Designing a nanobody against a Natrinema DUF7344 domain-containing protein

Target, the DUF7344 domain-containing protein from Natrinema: MEYETHPPVTDEQTIDTLFALLRNRYRRDVVDILSERESSMPLHDLAAVVATAETGPESDRASTERTHEVAATLHHSHLPKLDDADIVDYDTETHSVTPVRATALAALMRSVENGR

Starting nanobody, numbered sequentially along its chain: QVQLVESGGGLVQSGDSLRLSCTASGRLNDNLLVGWYRQAPGKRRELVADIYSEDSIYYADSVKGRFTISRDNTKDTVYLQMNSLKPEDTAVYYCNAYDLSSLEDYWGKGTQVTVSS

Folding the sequences together gives this model.
């Protein structure tokens, strides 16, 4: 088994890693939101969209407090995981999120939803 | 505007402990994500640990179990307790506060931590 420099997008181990990333709803939401963008998105703006997408009786827009809680969760857990897998580039100094392979992972996510 | 002042750095031996403090000139409010970054010579600055609330704390894998971050809003201070220090922990440590409401970052000037073998 080779371990050097090869980006094994279709490798079974890589695919298992990608499915593990998709087990969390916030990570799925992030991937979906960023799959439609080519430019970076600030953490706060991403968190506002993710927070608004949460199910609940007041789905029109999330509260400021909830948005901040989601932002902290994305910053502490989900964006680092997506960054480690090269799905996004999360700059922890500027709090800016740039899609890298979000479109590819979104396509995988949608193929699973369709029963394929 | 928030100004951050770090203290507690120094020269220590491998296995020693140090406690870094980051004191804010303005009040630390509930909207701040406050933490510690470090930059070793020739390396990119990396996030070491940060805290939003007592229930929302991050540690880099390299320091997990050895470092503990805590926050005292009554003193407007964030602490980094660094135990079992290794030569690999040698870096300039910077305090950062990110205001989730205003989207502004505030950085301290850094404090040197040197761990000799």
């Amino acid at each position: 088994m080779e371990y050097e420099t090869h980006p094994p997008v279709t490798d079974e181990q890589t695919i298992d890693t990608l499915f593990a990333l998709l087990r969390n709803r916030y990570r799925r939401d992030v991937v979906d939101i960023l799959s439609e963008r080519e430019s970076s998105m600030p953490l706060h703006d991403l968190a506002a969209v993710v927070a608004t997408a949460e199910t609940g009786p007041e789905s029109d827009r999330a509260s400021t407090e909830r948005t901040h809680e989601v932002a902290a969760t994305l910053h502490h857990s989900h964006l680092p995981k997506l960054d480690d897998a090269d799905i996004v580039d999360y700059d922890t100094e500027t709090h800016s999120v740039t899609p890298v392979r979000a479109t590819a992972l979104a396509a995988l996510m949608r193929s699973v939803e369709n029963g394929r | 505007q928030v100004q951050l002042v770090e203290s507690g750095g120094g020269l220590v031996q491998s296995g020693d402990s140090l406690r870094l403090s980051c004191t804010a000139s303005g009040r630390l409010n509930d909207n701040l994500l406050v933490g510690w970054y470090r930059q070793a010579p020739g390396k990119r600055r990396e996030l070491v640990a940060d805290i939003y609330s007592e229930d929302s704390i991050y540690y880099a894998d390299s320091v997990k179990g050895r470092f503990t971050i805590s926050r005292d809003n009554t003193k407007d201070t964030v602490y980094l307790q660094m135990n079992s220090l290794k030569p690999e922990d040698t870096a300039v440590y910077y305090c950062n506060a990110y205001d989730l409401s205003s989207l502004e970052d505030y950085w301290g000037k850094g404090t040197q931590v040197t761990v000799s073998s």

All structures and outcomes here are computed predictions, not laboratory measurements.

1. How does the L33K swap alter the interaction between binder and target? The predicted interaction is diminished, and the starting design remains the current lead. In the binder's CDR1, L33 rests against the target's helical H75 and H76, whereas the lysine version has no reliable modelled placement. A compact, nonpolar side chain probably suits these rings better than a long, charged one.

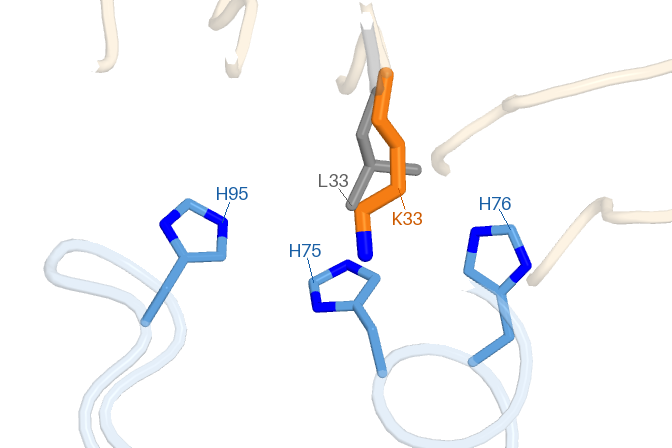
L33K, overlaid on the earlier design's pose near target H75, H76 and H95, with the old side chain gray, the new one orange and target residues blue. These views use one predicted model apiece and draw its polar contacts as dashes; the description keeps to bonds found in a majority of the models.

2. After the D50Y swap, does predicted binding go down? Yes, it does. The binder's D50, in CDR2, hydrogen bonds to target H75 and H76, and with tyrosine there the docking becomes uncertain. A small carboxylate is a natural partner for histidine, and a bulky ring is unlikely to reproduce its geometry.

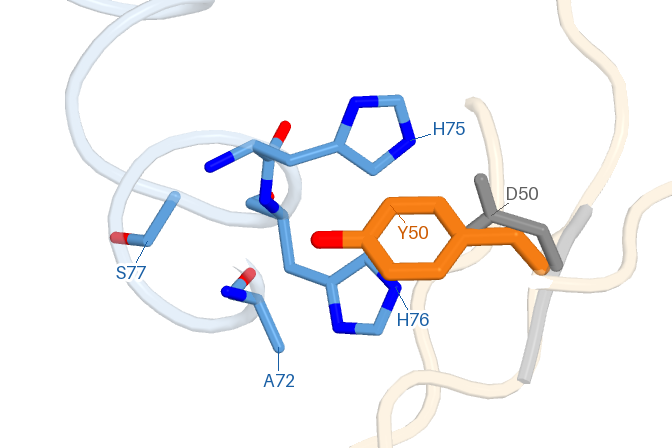
D50Y, overlaid on the earlier design's pose near target A72, H75 and H76.

3. Does the candidate with Y52W and S56T still hold onto the target as well? No, it is predicted to hold less well. In the current lead's CDR2, Y52 lies against target A72 and S56 hydrogen bonds to target H76. The candidate finds no dependable position. The larger ring or the added methyl group could crowd the helix, but their effects cannot be separated.

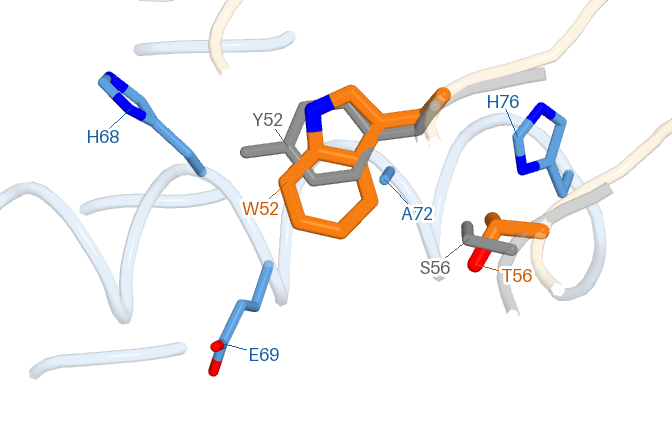
Y52W and S56T, with target H68, E69, A72 and H76.

4. What does S101I do to the interaction? It weakens it in the prediction. The binder's S101, in CDR3, only grazes target H68, yet isoleucine leaves the complex without a convincing arrangement. So faint a contact explains little, though a branched, nonpolar group may be awkward at this spot.

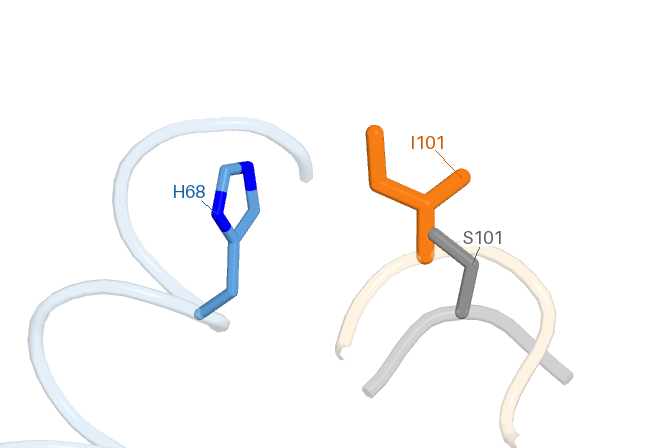
S101I, with target H68.

5. Does predicted binding fall after L103I? No, it stays about level, and the current lead is unchanged. Leucine and isoleucine at this CDR3 position both lean on target H44, as might be expected of side chains so alike in size and character. The binder's N31 also comes to lie against target H68, without an evident benefit.

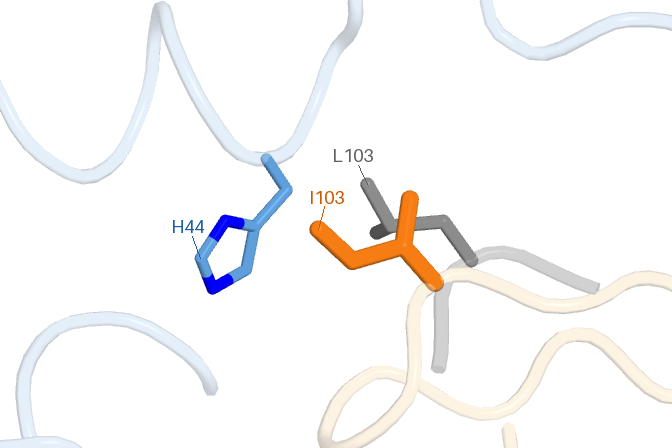
L103I, with target H44.

6. Does the Y58N candidate keep as good a grip on the target? No, its predicted grip is weaker. The binder's Y58, in CDR2, sets its ring against target H76, while the asparagine version cannot be placed with confidence. The short amide probably lacks the reach and flat surface needed to cover that histidine.

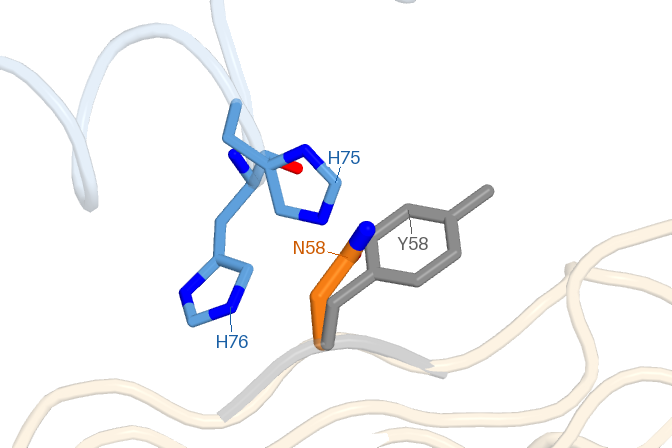
Y58N, overlaid on the earlier design's pose near target H75 and H76.

7. How does L33P change the interaction? The computed interaction is diminished. The binder's leucine contacts with target H75 and H76 give way to an uncertain docking. Proline is nonpolar too, but it is shorter and constrains the backbone. Taken with L33K, this suggests that the position needs both leucine's shape and its hydrophobic character.

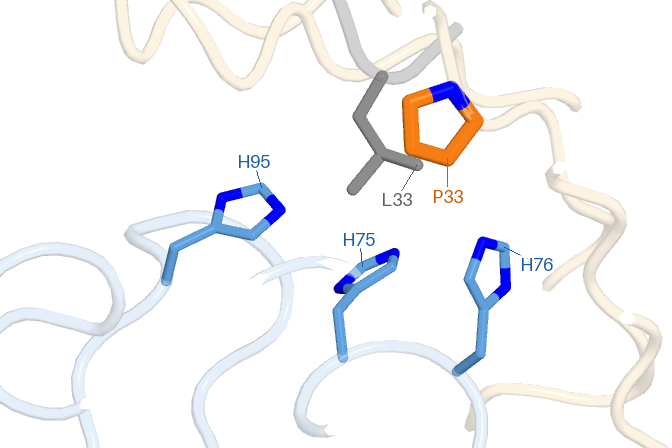
L33P, with target H75, H76 and H95.

8. After S102T, is binding expected to go down? No, it is predicted to go up, and this candidate becomes the current lead. Neither serine nor threonine at this CDR3 position keeps a consistent contact with the target, so the contacts do not explain the gain. Threonine's branching might help the loop settle into a useful shape.

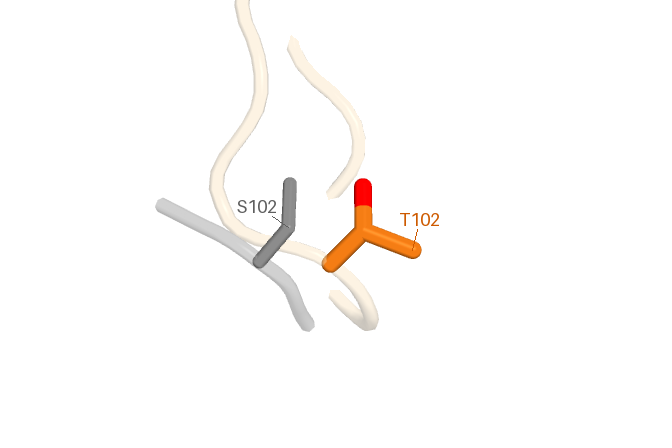
S102T, with no target residue near enough to be drawn.

9. With S56T and S101V, does the binder hold on as well as the current lead? No, it is predicted to hold far less well. Binder S56 hydrogen bonds to target H76, with backbone involvement as well, and S101 brushes target H68. After the swaps, no trustworthy arrangement emerges. Both add branching close to the backbone, echoing candidates 3 and 4, but neither can be blamed alone.

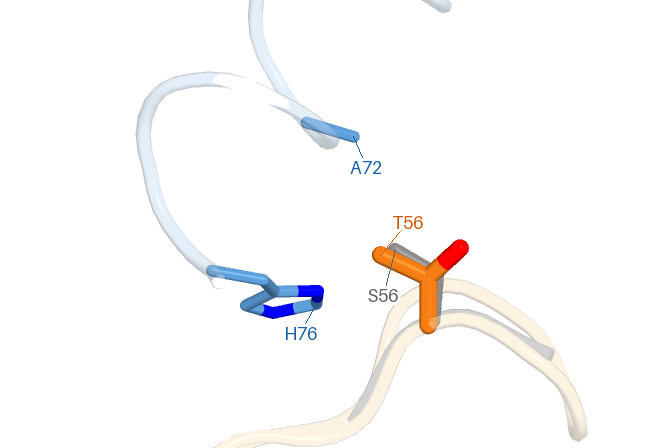
S56T, overlaid on the earlier design's pose near target A72 and H76.

10. How do N31D and L103G together alter the interaction? The predicted interaction is greatly enhanced, and both swaps enter the current lead. In CDR1, N31 only skims target H68, while D31 sits against it, plausibly because a carboxylate suits histidine. In CDR3, glycine gives up most of leucine's contact with target H44, perhaps freeing the loop to shift. The wider interface rearranges too: binder R45, Y52 and Y98 gain packing against target E93, H68 and L43, respectively. Binder L33 leaves target H76, Y58 leaves target P80, and binder D61 is no longer close to the like charge of target D84. The credit belongs to the pair.

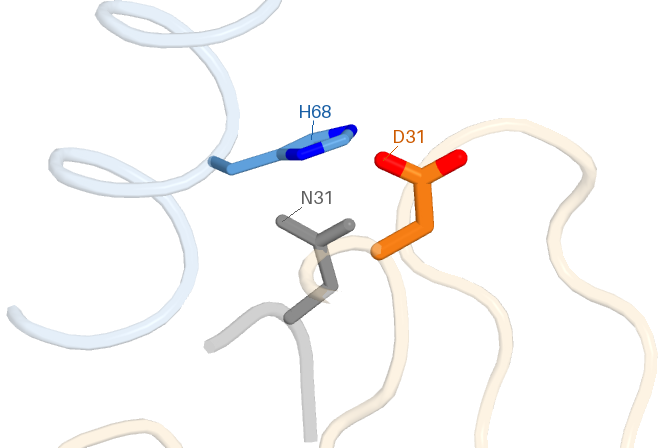
N31D, with target H68.

11. Does S56Y bring predicted binding down? No, it raises it, and the swap is carried forward in the current lead. By now the binder's S56 makes only glancing contact with target A72 and H76. Tyrosine reaches across to lie on target E69 and A72. Alanine's small side chain leaves room on the helix surface, and covering it with a broad ring probably accounts for the gain.

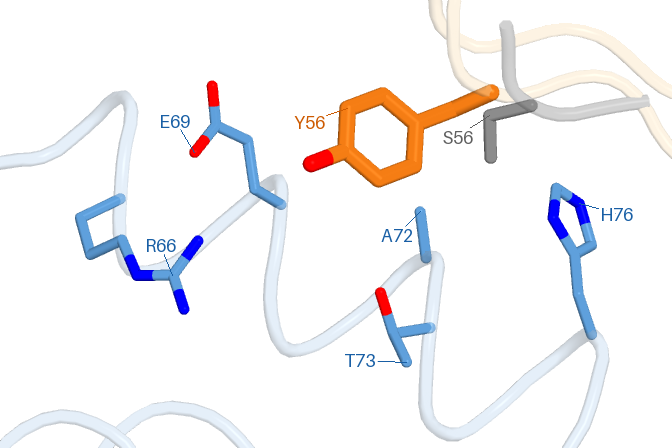
S56Y, with target R66, E69, A72, T73 and H76.

12. Does the candidate with Y56F and D105P hold on as well as before? No, the prediction has it holding less well. Phenylalanine preserves the binder's contacts with target E69 and A72. In CDR3, however, D105 hydrogen bonds to H95 on a target strand, and proline makes no lasting contact. That lost bond, or a stiffened loop, is the likelier cause, although the missing tyrosine hydroxyl is not ruled out.

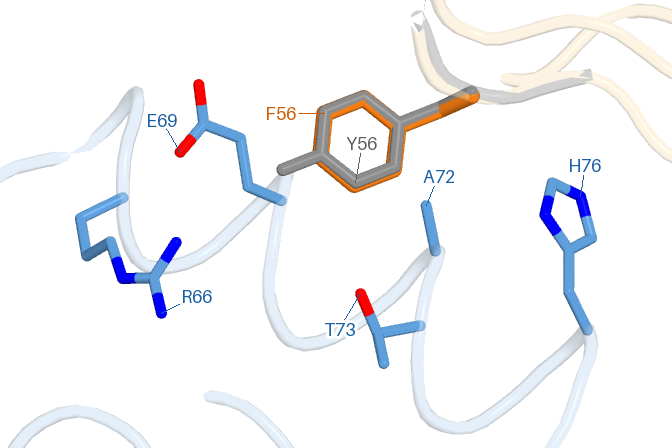
Y56F, with target R66, E69, A72, T73 and H76.

13. What effect does S101N have on the interaction? It leaves the predicted interaction essentially unaltered, and serine stays. In the current lead, binder S101 hydrogen bonds to target H68, and asparagine does the same. Small polar groups seem interchangeable here, unlike the isoleucine tried in an earlier design.

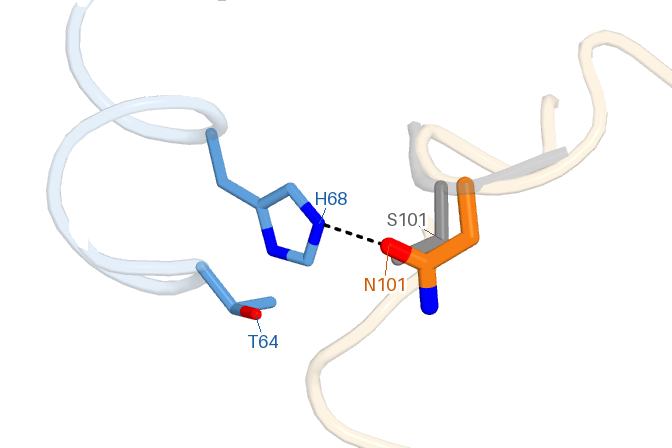
S101N, with target T64 and H68.

14. After L100Y, does predicted binding drop? Yes, steeply. The binder's L100, in CDR3, nestles against target H68. Tyrosine keeps that contact and extends to target A71 and A72, while binder D31 gains a hydrogen bond to H68 and Y56 meets target T73. But binder Y52 loses its hydrogen bond to H68, Y98 loses one to target H44, and Y56 slips off target E69. The larger ring appears to displace its neighbours, costing more than its added contacts bring.

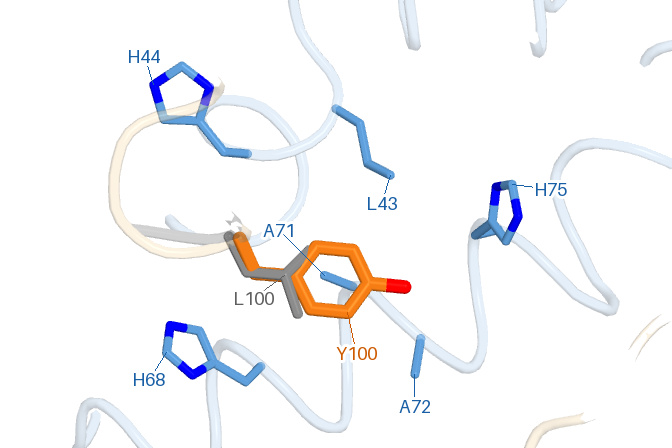
L100Y, with target L43, H44, H68, A71, A72 and H75.

15. Does the D30S candidate still hold the target as well? Yes, about as well in the prediction, and the current lead stands. Aspartate and serine at this CDR1 position both sit at the fringe of target H68. With so little contact, the negative charge seems to matter little.

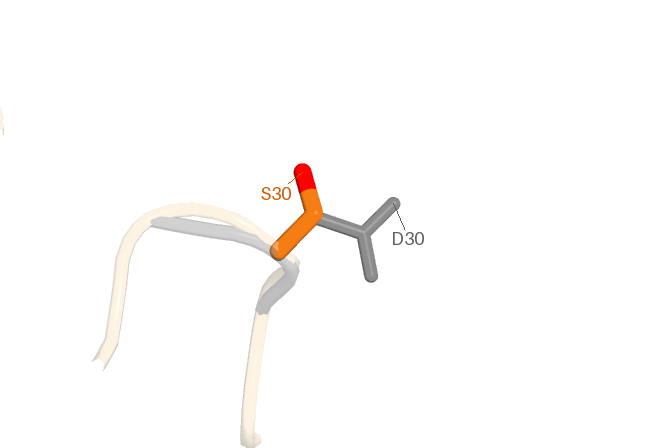
D30S, with no target residue near enough to be drawn.

16. How do D31T and Y98R change the interaction? The modelled interaction is greatly diminished. Binder D31 lies against target H68, while Y98, in CDR3, fits against target L43, H44 and H95 and hydrogen bonds to H44, including its backbone. The candidate has no credible docking. A flexible, charged arginine seems a poor substitute for so well-connected a ring, but losing the aspartate may also contribute.

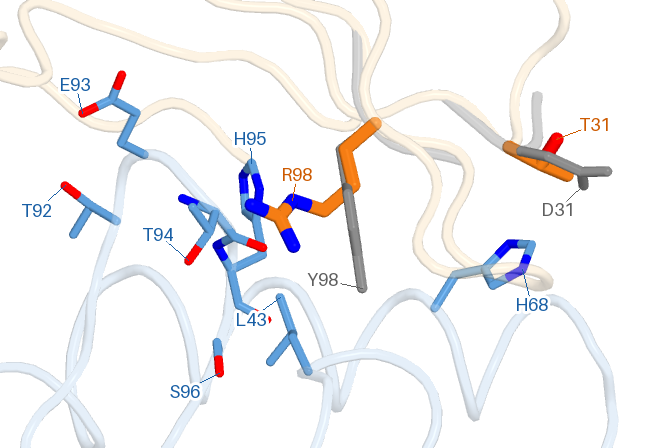
Y98R and D31T, overlaid on the earlier design's pose near target L43, H68, T92, E93 and H95.

17. Is predicted binding lower after E104D? No, it stays roughly level, and the swap is not kept. Neither acidic side chain at this CDR3 position engages the target consistently. Shortening it while keeping its charge therefore seems to leave the interface undisturbed.

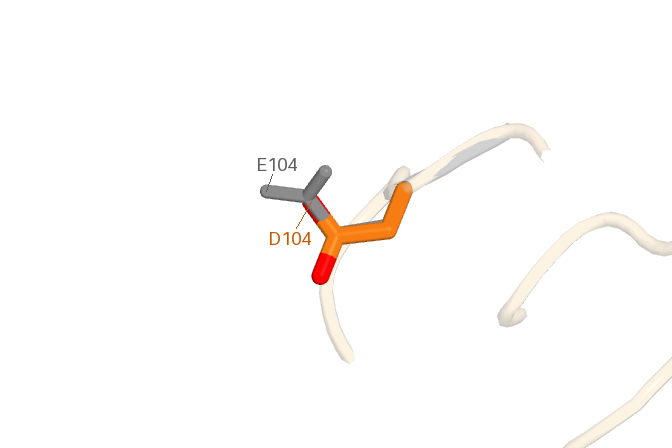
E104D, with no target residue near enough to be drawn.

18. With L33Y and N96D, does the binder keep its hold? No, its predicted hold is far weaker. Binder L33 rests on target H75, and N96, at the base of CDR3, lightly brushes target H95. With both changed, the placement becomes unreliable. Tyrosine may be too large, in keeping with the sensitivity of position 33, or the new charge may be unwelcome. The candidate does not distinguish these explanations.

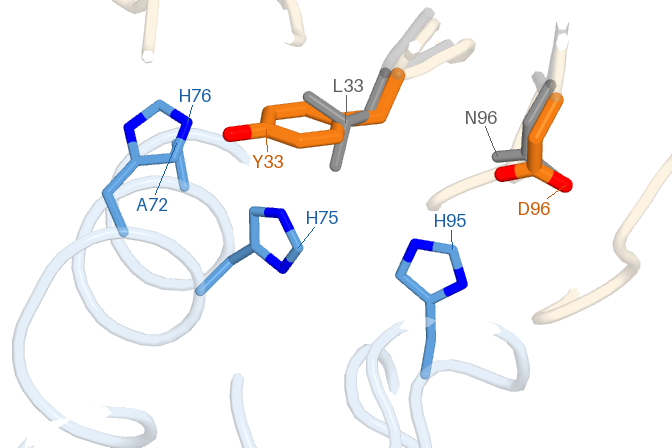
L33Y and N96D, with target A72, H75, H76 and H95.

The best design overall is candidate 11, carrying N31D, S56Y, S102T and L103G. It is predicted to bind far better than the starting nanobody, with a confidently modelled interface.

Its sequence: QVQLVESGGGLVQSGDSLRLSCTASGRLNDDLLVGWYRQAPGKRRELVADIYSEDYIYYADSVKGRFTISRDNTKDTVYLQMNSLKPEDTAVYYCNAYDLSTGEDYWGKGTQVTVSS

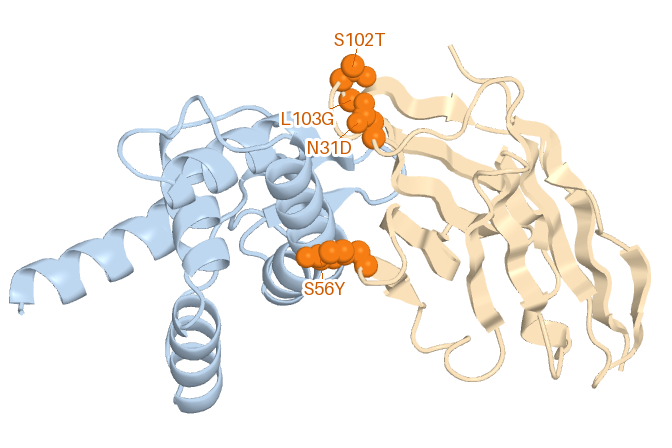
The whole final complex, with the target pale blue, the binder pale orange and side chains that differ from the start as orange spheres.

What does this target want from a binder? The predictions favor surrounding its histidines with well-fitted nonpolar surfaces and hydrogen-bonding groups. At target H75 and H76, that means leucine at binder position 33, aspartate at 50 and an aromatic ring at 58. Around target H68, they favor D31, Y52, a leucine-sized residue at 100 and a small polar one at 101. Tyrosine at binder position 56 adds useful cover over target E69 and A72.

On the other side of the site, binder Y98 spans target L43, H44 and H95, and D105 hydrogen bonds to H95. The framework also takes part, though it is not varied here: Y37 hydrogen bonds to the target's T92 backbone and H95, R45 forms a salt bridge with target E93, and W107 lies against E93. Within CDR3, the predictions favor T102, which in the final model makes a backbone hydrogen bond to target H44, and G103 when paired with D31.

The predictions argue against lysine or proline at binder position 33, tyrosine at 50 or 100, asparagine at 58 and isoleucine at 101, while positions 30 and 104 tolerate the modest swaps tried. Added bulk is favored where it covers open target surface, and disfavored where it disturbs the hydrogen bonds of neighbouring residues.